# Nanobody variants against a U2 snRNP auxiliary factor large subunit

This site on the large subunit of U2 snRNP auxiliary factor, from Betaproteobacteria, poses a mixed chemical problem. Its helices and strands expose nonpolar side chains among amides and acids, so a binder covering it must contend with both.

Target sequence: MATIFISSLPFRADEAFIRNLFSPFGRVVSVDLHADWVNPTHEPYAYVDLETSDPKLAVDALDGQKFGQNHIRVHKRVILPTSPVKAV

Starting nanobody: ELQLVESGGGLVQAGGSLTVSCAASGRTTGIVLMGWSRQAPGKERELVAVIMNFGEITYADTVKGRFTISRDNAKNTLYLQMNSLKPEDTAMYYCAAIVDNGGISVYWGQGTQVTVSG

All complexes are modeled, and the binding outcomes are predicted from them, not measured. Numbering is sequential along each chain. Each variant is compared with the parent, the best design so far, which is retained unless stated otherwise.

## Tyr59Glu + Asp100Ile

Tyr59Glu + Asp100Ile is predicted to destabilize the complex. In the parent, CDR2 Tyr59 grazes target Leu57 and CDR3 Asp100 rests against target Phe67. The variant cannot be placed reliably, leaving the cause unresolved.

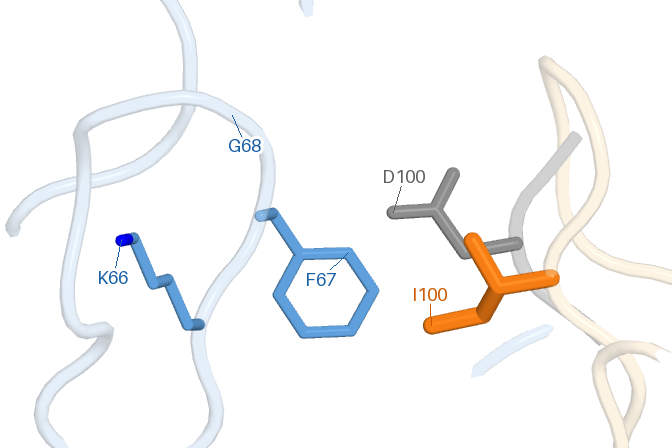
Asp100Ile near target Lys66, Phe67 and Gly68, with the old side chain gray, the new one orange and target residues blue. Here and below, any dashes link polar atoms that lie close in one sampled model; the text goes by what most predictions agree on, which may be fewer bonds.

## Met52Leu + Ile104Arg

Following Met52Leu + Ile104Arg, the modeled complex is less stable. CDR2 Met52 originally meets target Ala61 and Gln65, while CDR3 Ile104 lies against target Phe17, Asn20, Leu21 and Phe67. No dependable pose emerges, but charge plausibly suits that largely nonpolar patch poorly.

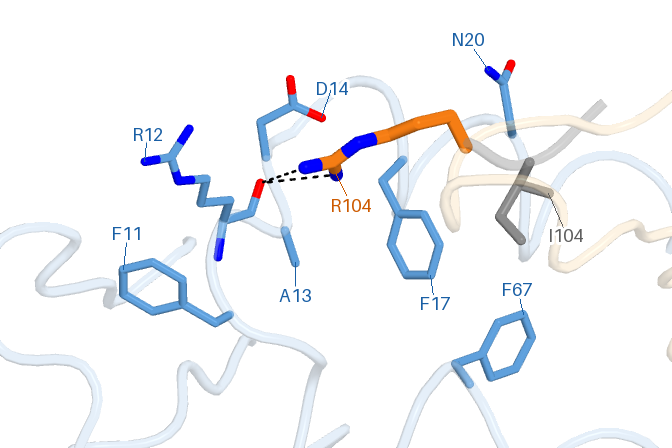
Ile104Arg near target Arg12, Phe17, Asn20 and Phe67.

## Ile98Val + Ile104Tyr

Ile98Val + Ile104Tyr seems strongly unfavorable to predicted binding. Valine shortens a CDR3 side chain touching target Pro24, and tyrosine may be too bulky for the patch Ile104 occupies. The variant's binding geometry is uncertain.

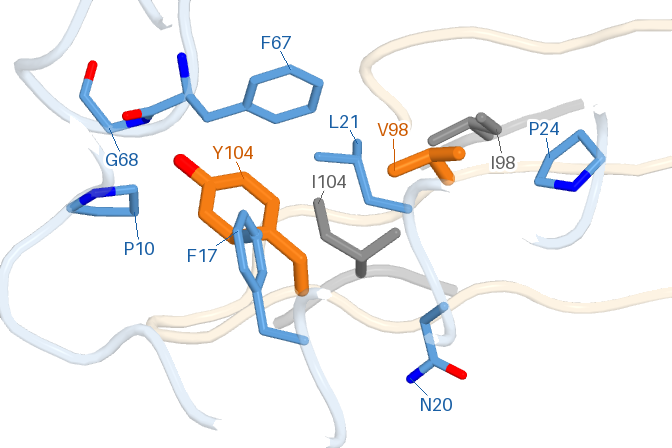
Ile98Val + Ile104Tyr near target Phe17, Leu21, Pro24 and Phe67.

## Val50Leu + Glu56His

Val50Leu + Glu56His leaves computed stability about unchanged. Binder position 50 trades target Leu57 for Phe25 and Ala61, perhaps an even exchange. His56 brushes target Asp60, whereas the glutamate has no steady partner.

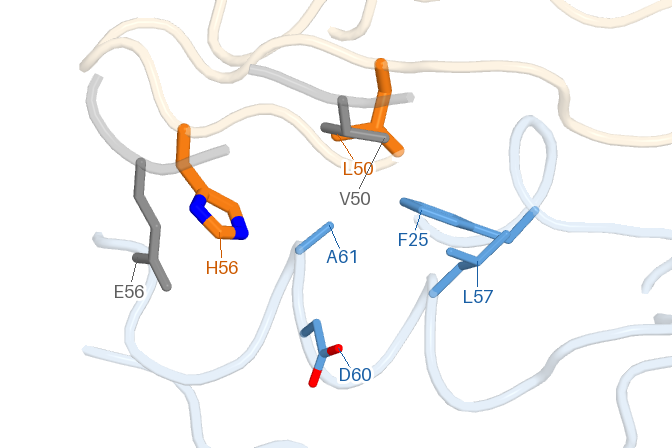
Val50Leu + Glu56His with target Phe25, Leu57, Asp60 and Ala61.

## Ile98Val + Ile104Phe

Following Ile98Val + Ile104Phe, the complex is predicted to be far less stable. No trustworthy pose results. Tyrosine's hydroxyl is therefore unlikely to explain the earlier loss alone, but ring bulk and the shared Ile98Val remain inseparable.

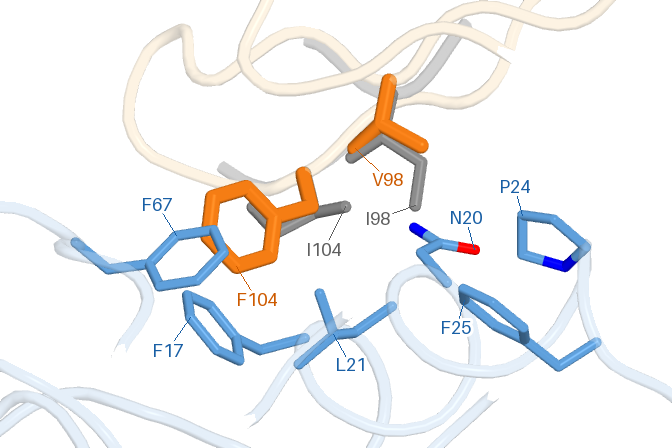
Ile98Val + Ile104Phe laid onto the parent's pose, near target Phe17, Leu21, Pro24 and Phe67.

## Val32Phe

Val32Phe appears strongly favorable to predicted binding, and this variant becomes the parent. In CDR1, valine reaches only target Phe67, whereas phenylalanine also reaches Leu21 and Gln65. The ring probably fills nonpolar space that valine leaves open.

Elsewhere, binder Leu33 gains target Phe25, binder Thr58 gains target Ala61, and binder Glu56 hydrogen-bonds to target Gln65. Binder Val50 loses target Leu57.

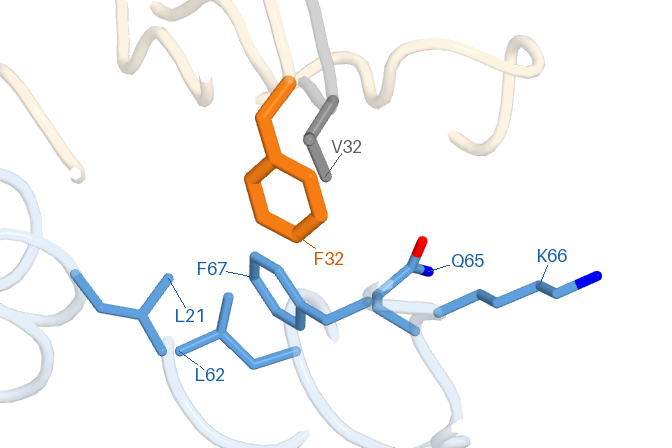
Val32Phe among target Leu21, Leu62, Gln65 and Phe67.

## Asp100Leu + Ile104Leu

Asp100Leu + Ile104Leu has little effect on modeled stability. Binder position 100 keeps target Phe67 but forfeits a salt bridge to target Arg12. Leu104 exchanges target Phe67 for Leu21 and preserves the backbone hydrogen bond to target Asn20, suggesting that a similar aliphatic group can serve.

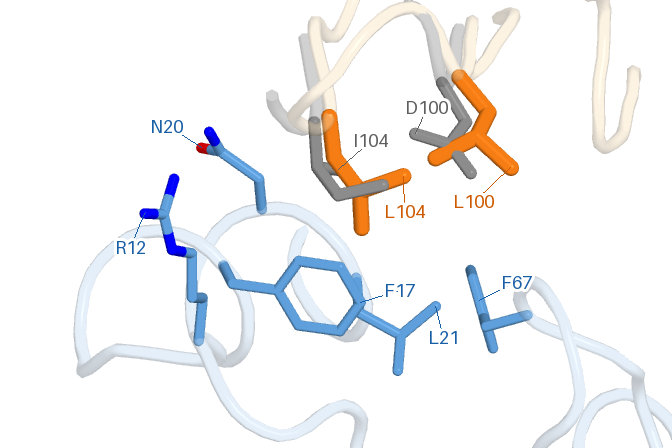
Asp100Leu + Ile104Leu with target Arg12, Phe17, Leu21 and Phe67.

## Thr58Val + Gly102Asp

After Thr58Val + Gly102Asp, the computed complex is less stable. Val58 keeps target Leu57 and Asp60 but loses Ala61, and Asp102 lacks glycine's backbone hydrogen bond to target Arg12. Binder Met52 and Glu56 also release target Gln65. Either swap could be responsible.

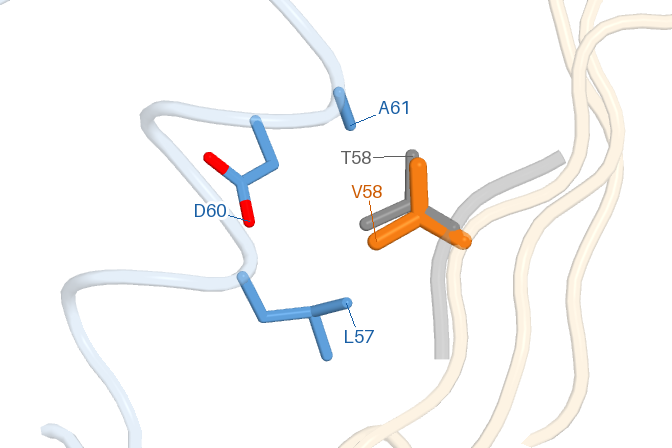
Thr58Val beside target Leu57, Asp60 and Ala61.

## Phe54Asp

Phe54Asp seems inconsequential for predicted binding. The CDR2 phenylalanine has no lasting target contact, and aspartate only skims target Gln65, consistent with a peripheral position.

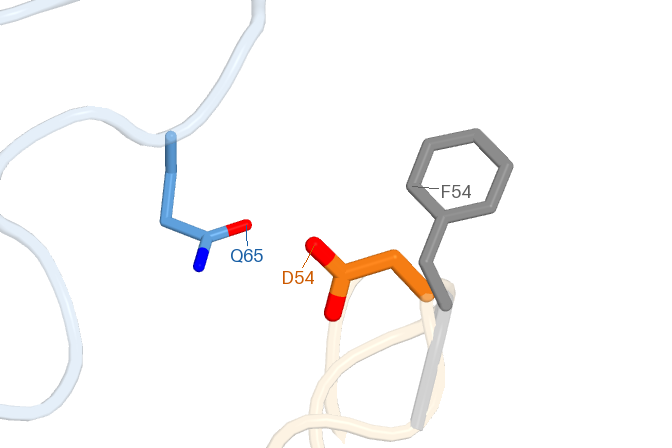
Phe54Asp near target Gln65.

## Phe54Asp + Ile98Leu

Phe54Asp + Ile98Leu stabilizes the modeled complex, and both swaps carry forward. Binder Asp54 has no steady partner, and Leu98 meets target Leu21 and Pro24 as isoleucine does. Binder Ile104 gains target Leu21, while binder Glu56 and Thr58 lose contacts. The neutral result for Phe54Asp alone points to Ile98Leu or the combination, though the contacts offer no clear explanation.

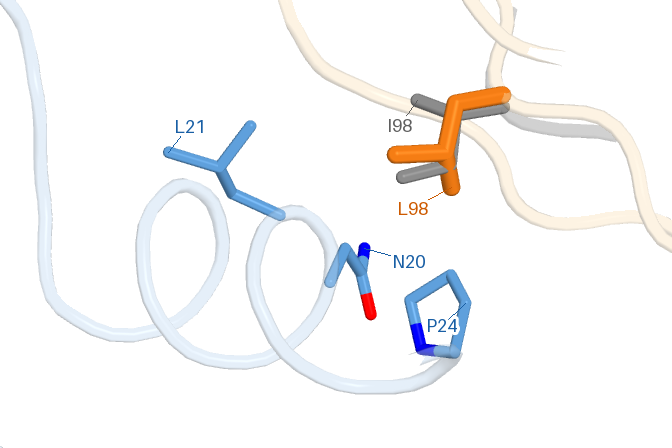
Ile98Leu beside target Asn20, Leu21 and Pro24.

## Glu56Thr + Val106Leu

Following Glu56Thr + Val106Leu, predicted stability falls. Binder position 56 remains marginal, while CDR3 position 106 shifts from target Asn20 to Pro24. Binder Phe32 and Ile104 both lose target Leu21, which may outweigh new contacts with target Leu62 and Gln65.

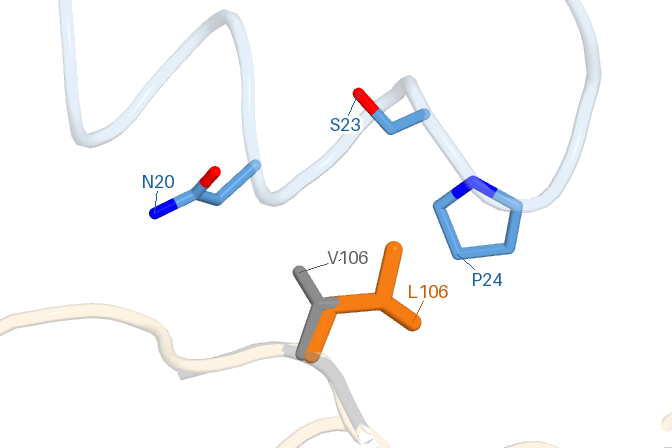
Val106Leu near target Asn20, Ser23 and Pro24.

## Asp100Glu + Ile104Asp

Asp100Glu + Ile104Asp appears highly unfavorable to computed binding. The parent's Asp100 only grazes target Phe67, whereas Ile104 covers the nonpolar patch. The cost of stripping water from a carboxylate there is a likely cause, although no reliable pose confirms it.

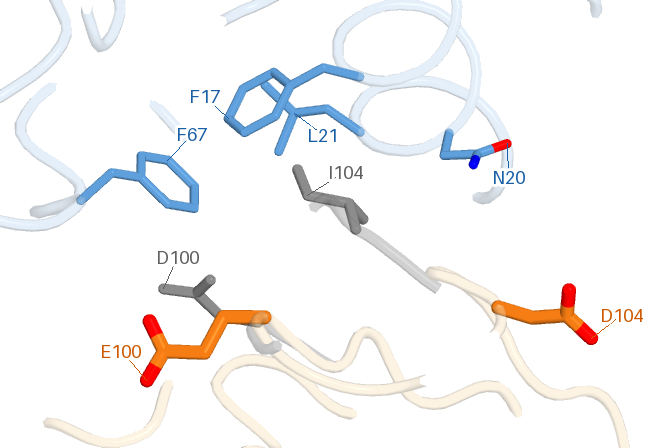
Asp100Glu + Ile104Asp laid onto the parent's pose, near target Phe17, Asn20, Leu21 and Phe67.

## Met52Leu + Ile104Leu

Met52Leu + Ile104Leu is expected to destabilize the complex. Leu52 keeps target Gln65 but loses Ala61. Leu104 loses packing against target Asn20 while retaining the hydrogen bond, and binder Phe32 loses target Leu21. Since Ile104Leu is tolerated earlier, replacing the flexible methionine is the likelier cost.

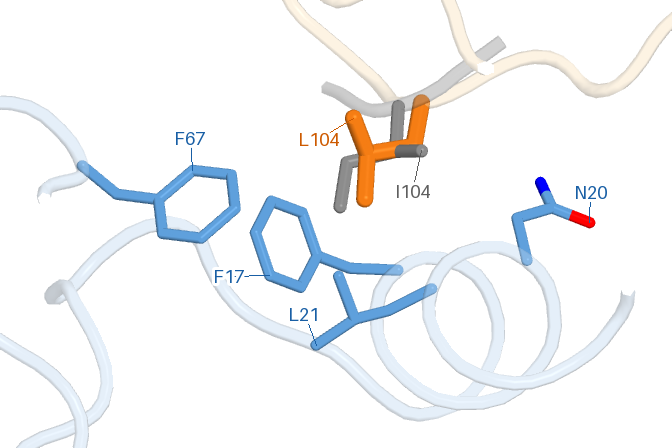
Ile104Leu among target Phe17, Asn20, Leu21 and Phe67.

## Glu56Lys + Thr58Ser

Following Glu56Lys + Thr58Ser, the modeled complex is more stable, and this variant becomes the parent. Where glutamate merely brushes target Asp60, Lys56 hydrogen-bonds to the backbone of target Asp60 and Asp63. An ammonium group plausibly suits these carbonyls and their acidic surroundings.

Ser58 touches target Leu57 more lightly than threonine does, binder Asp54 gains a hydrogen bond to target Gln65, and binder Ile104 loses target Phe67. Neither swap is tested alone.

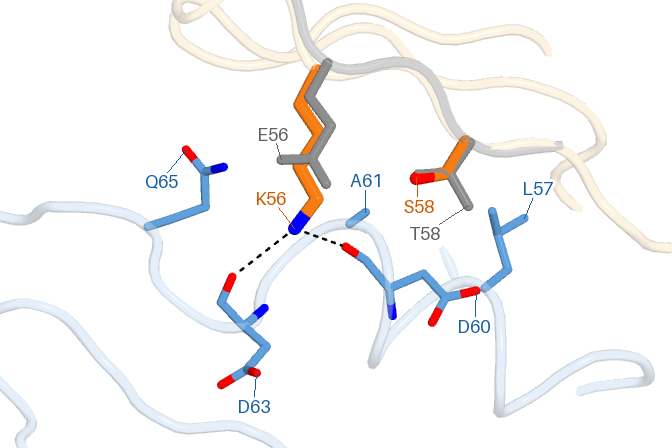
Glu56Lys + Thr58Ser with target Leu57, Asp60, Asp63 and Gln65.

## Ser58Asn + Ile104Leu

Ser58Asn + Ile104Leu seems neutral for predicted binding. Asn58 sits more firmly against target Asp60 and Ala61, and Leu104 trades packing against target Asn20 for Phe67. The added contact brings no evident benefit.

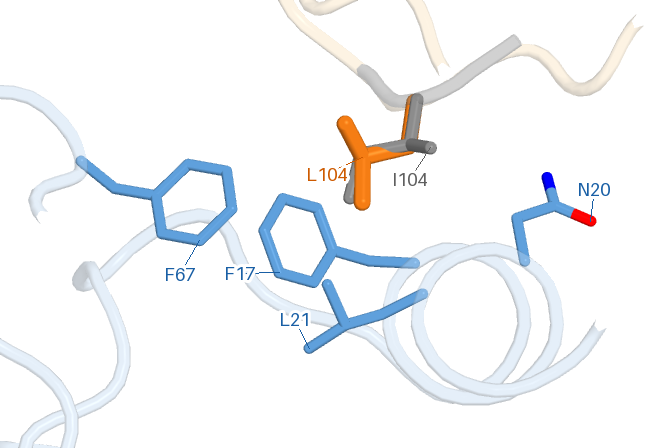
Ile104Leu beside target Phe17, Asn20, Leu21 and Phe67.

## Ser58Leu + Leu98Phe

Ser58Leu + Leu98Phe greatly destabilizes the computed complex. Leu58 presses against target Leu57, Asp60 and Ala61, and Phe98 retains target Leu21 and Pro24. However, binder Leu33 loses target Phe25 and binder Asp54 loses its bond to target Gln65, suggesting that added bulk displaces neighbors.

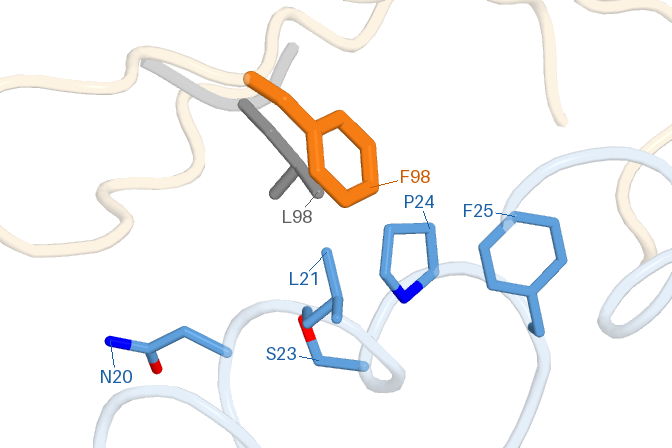
Leu98Phe near target Leu21, Pro24 and Phe25.

## Leu98Ile

Following Leu98Ile, the predicted complex is about equally stable. Both isomers meet target Leu21 and Pro24, while binder Ile104 exchanges target Leu21 for Phe67. Any earlier advantage of leucine thus seems to depend on context.

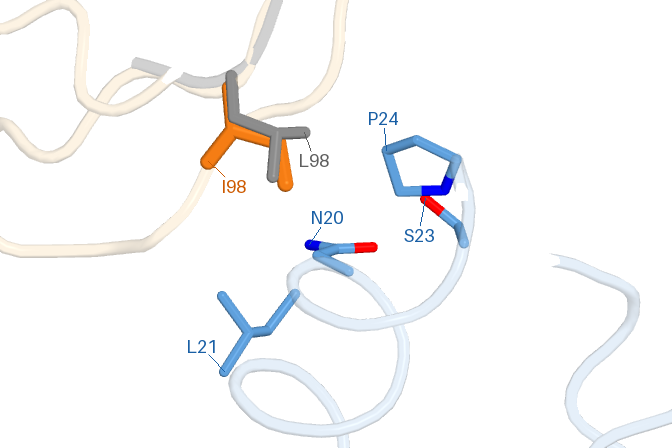
Leu98Ile beside target Asn20, Leu21 and Pro24.

## Met52Phe + Ser58Val

Met52Phe + Ser58Val appears unfavorable to modeled binding. Phe52 adds target Ala61, and Val58 settles against target Leu57, Asp60 and Ala61. Lost hydrogen bonds, from binder Asp54 to target Gln65 and from binder Asp61 to target Asp54, may outweigh that packing.

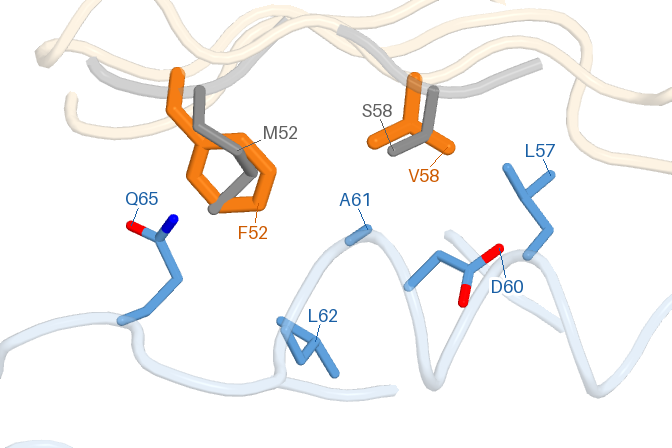
Met52Phe + Ser58Val with target Leu57, Asp60, Ala61 and Gln65.

## Phe32Leu + Ile104Arg

Phe32Leu + Ile104Arg is predicted to destabilize the complex severely. Leu32 loses target Leu21 and scarcely reaches Phe67. Arg104 has no steady contact, giving up isoleucine's packing and the hydrogen bond to target Asn20. Both swaps probably uncover the same nonpolar patch.

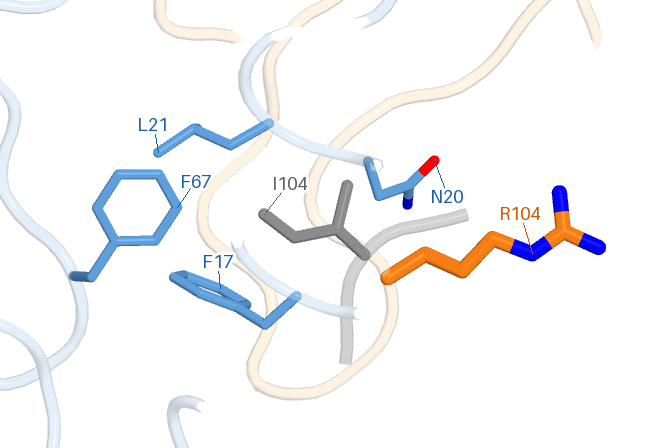
Ile104Arg near target Phe17, Asn20, Leu21 and Phe67.

## Val32Phe + Phe54Asp + Glu56Lys + Thr58Ser + Ile98Leu

The best design carries these swaps. Its interface is modeled with confidence, and its predicted binding is far better than that of the starting nanobody.

Final sequence: ELQLVESGGGLVQAGGSLTVSCAASGRTTGIFLMGWSRQAPGKERELVAVIMNDGKISYADTVKGRFTISRDNAKNTLYLQMNSLKPEDTAMYYCAALVDNGGISVYWGQGTQVTVSG

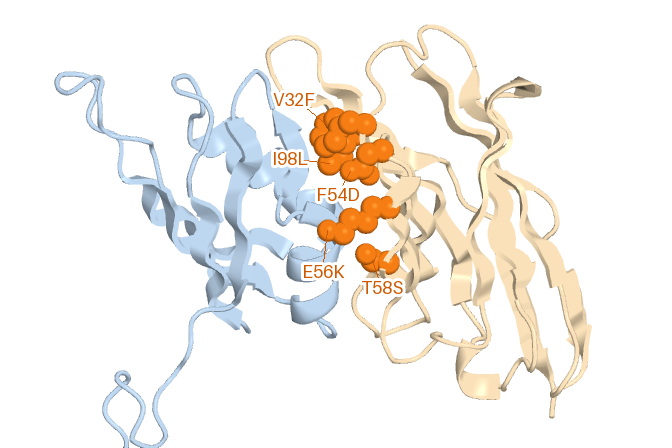
The final complex, with the target pale blue, the binder pale orange and side chains differing from the start as orange spheres.

The predictions favor nonpolar cover over target Phe17, Leu21, Pro24 and Phe67. Phenylalanine at binder position 32 has the clearest support, alongside isoleucine or leucine at 98 and 104. Binder Leu33, Leu47 and Trp108, never varied, extend this cover across target Pro24, Phe25 and Leu57.

At the polar edge, the models favor binder Lys56 against the backbone of target Asp60 and Asp63, paired with serine or asparagine at binder position 58. Binder Met52 and Asp54 engage target Gln65.

Variants with charged or aromatic residues at binder position 104, valine or phenylalanine at 98, valine or leucine at 58, or replacements for Met52 all fare worse. These cautions come from paired swaps, but together the predictions favor avoiding them and matching side-chain size and polarity over simply adding contact.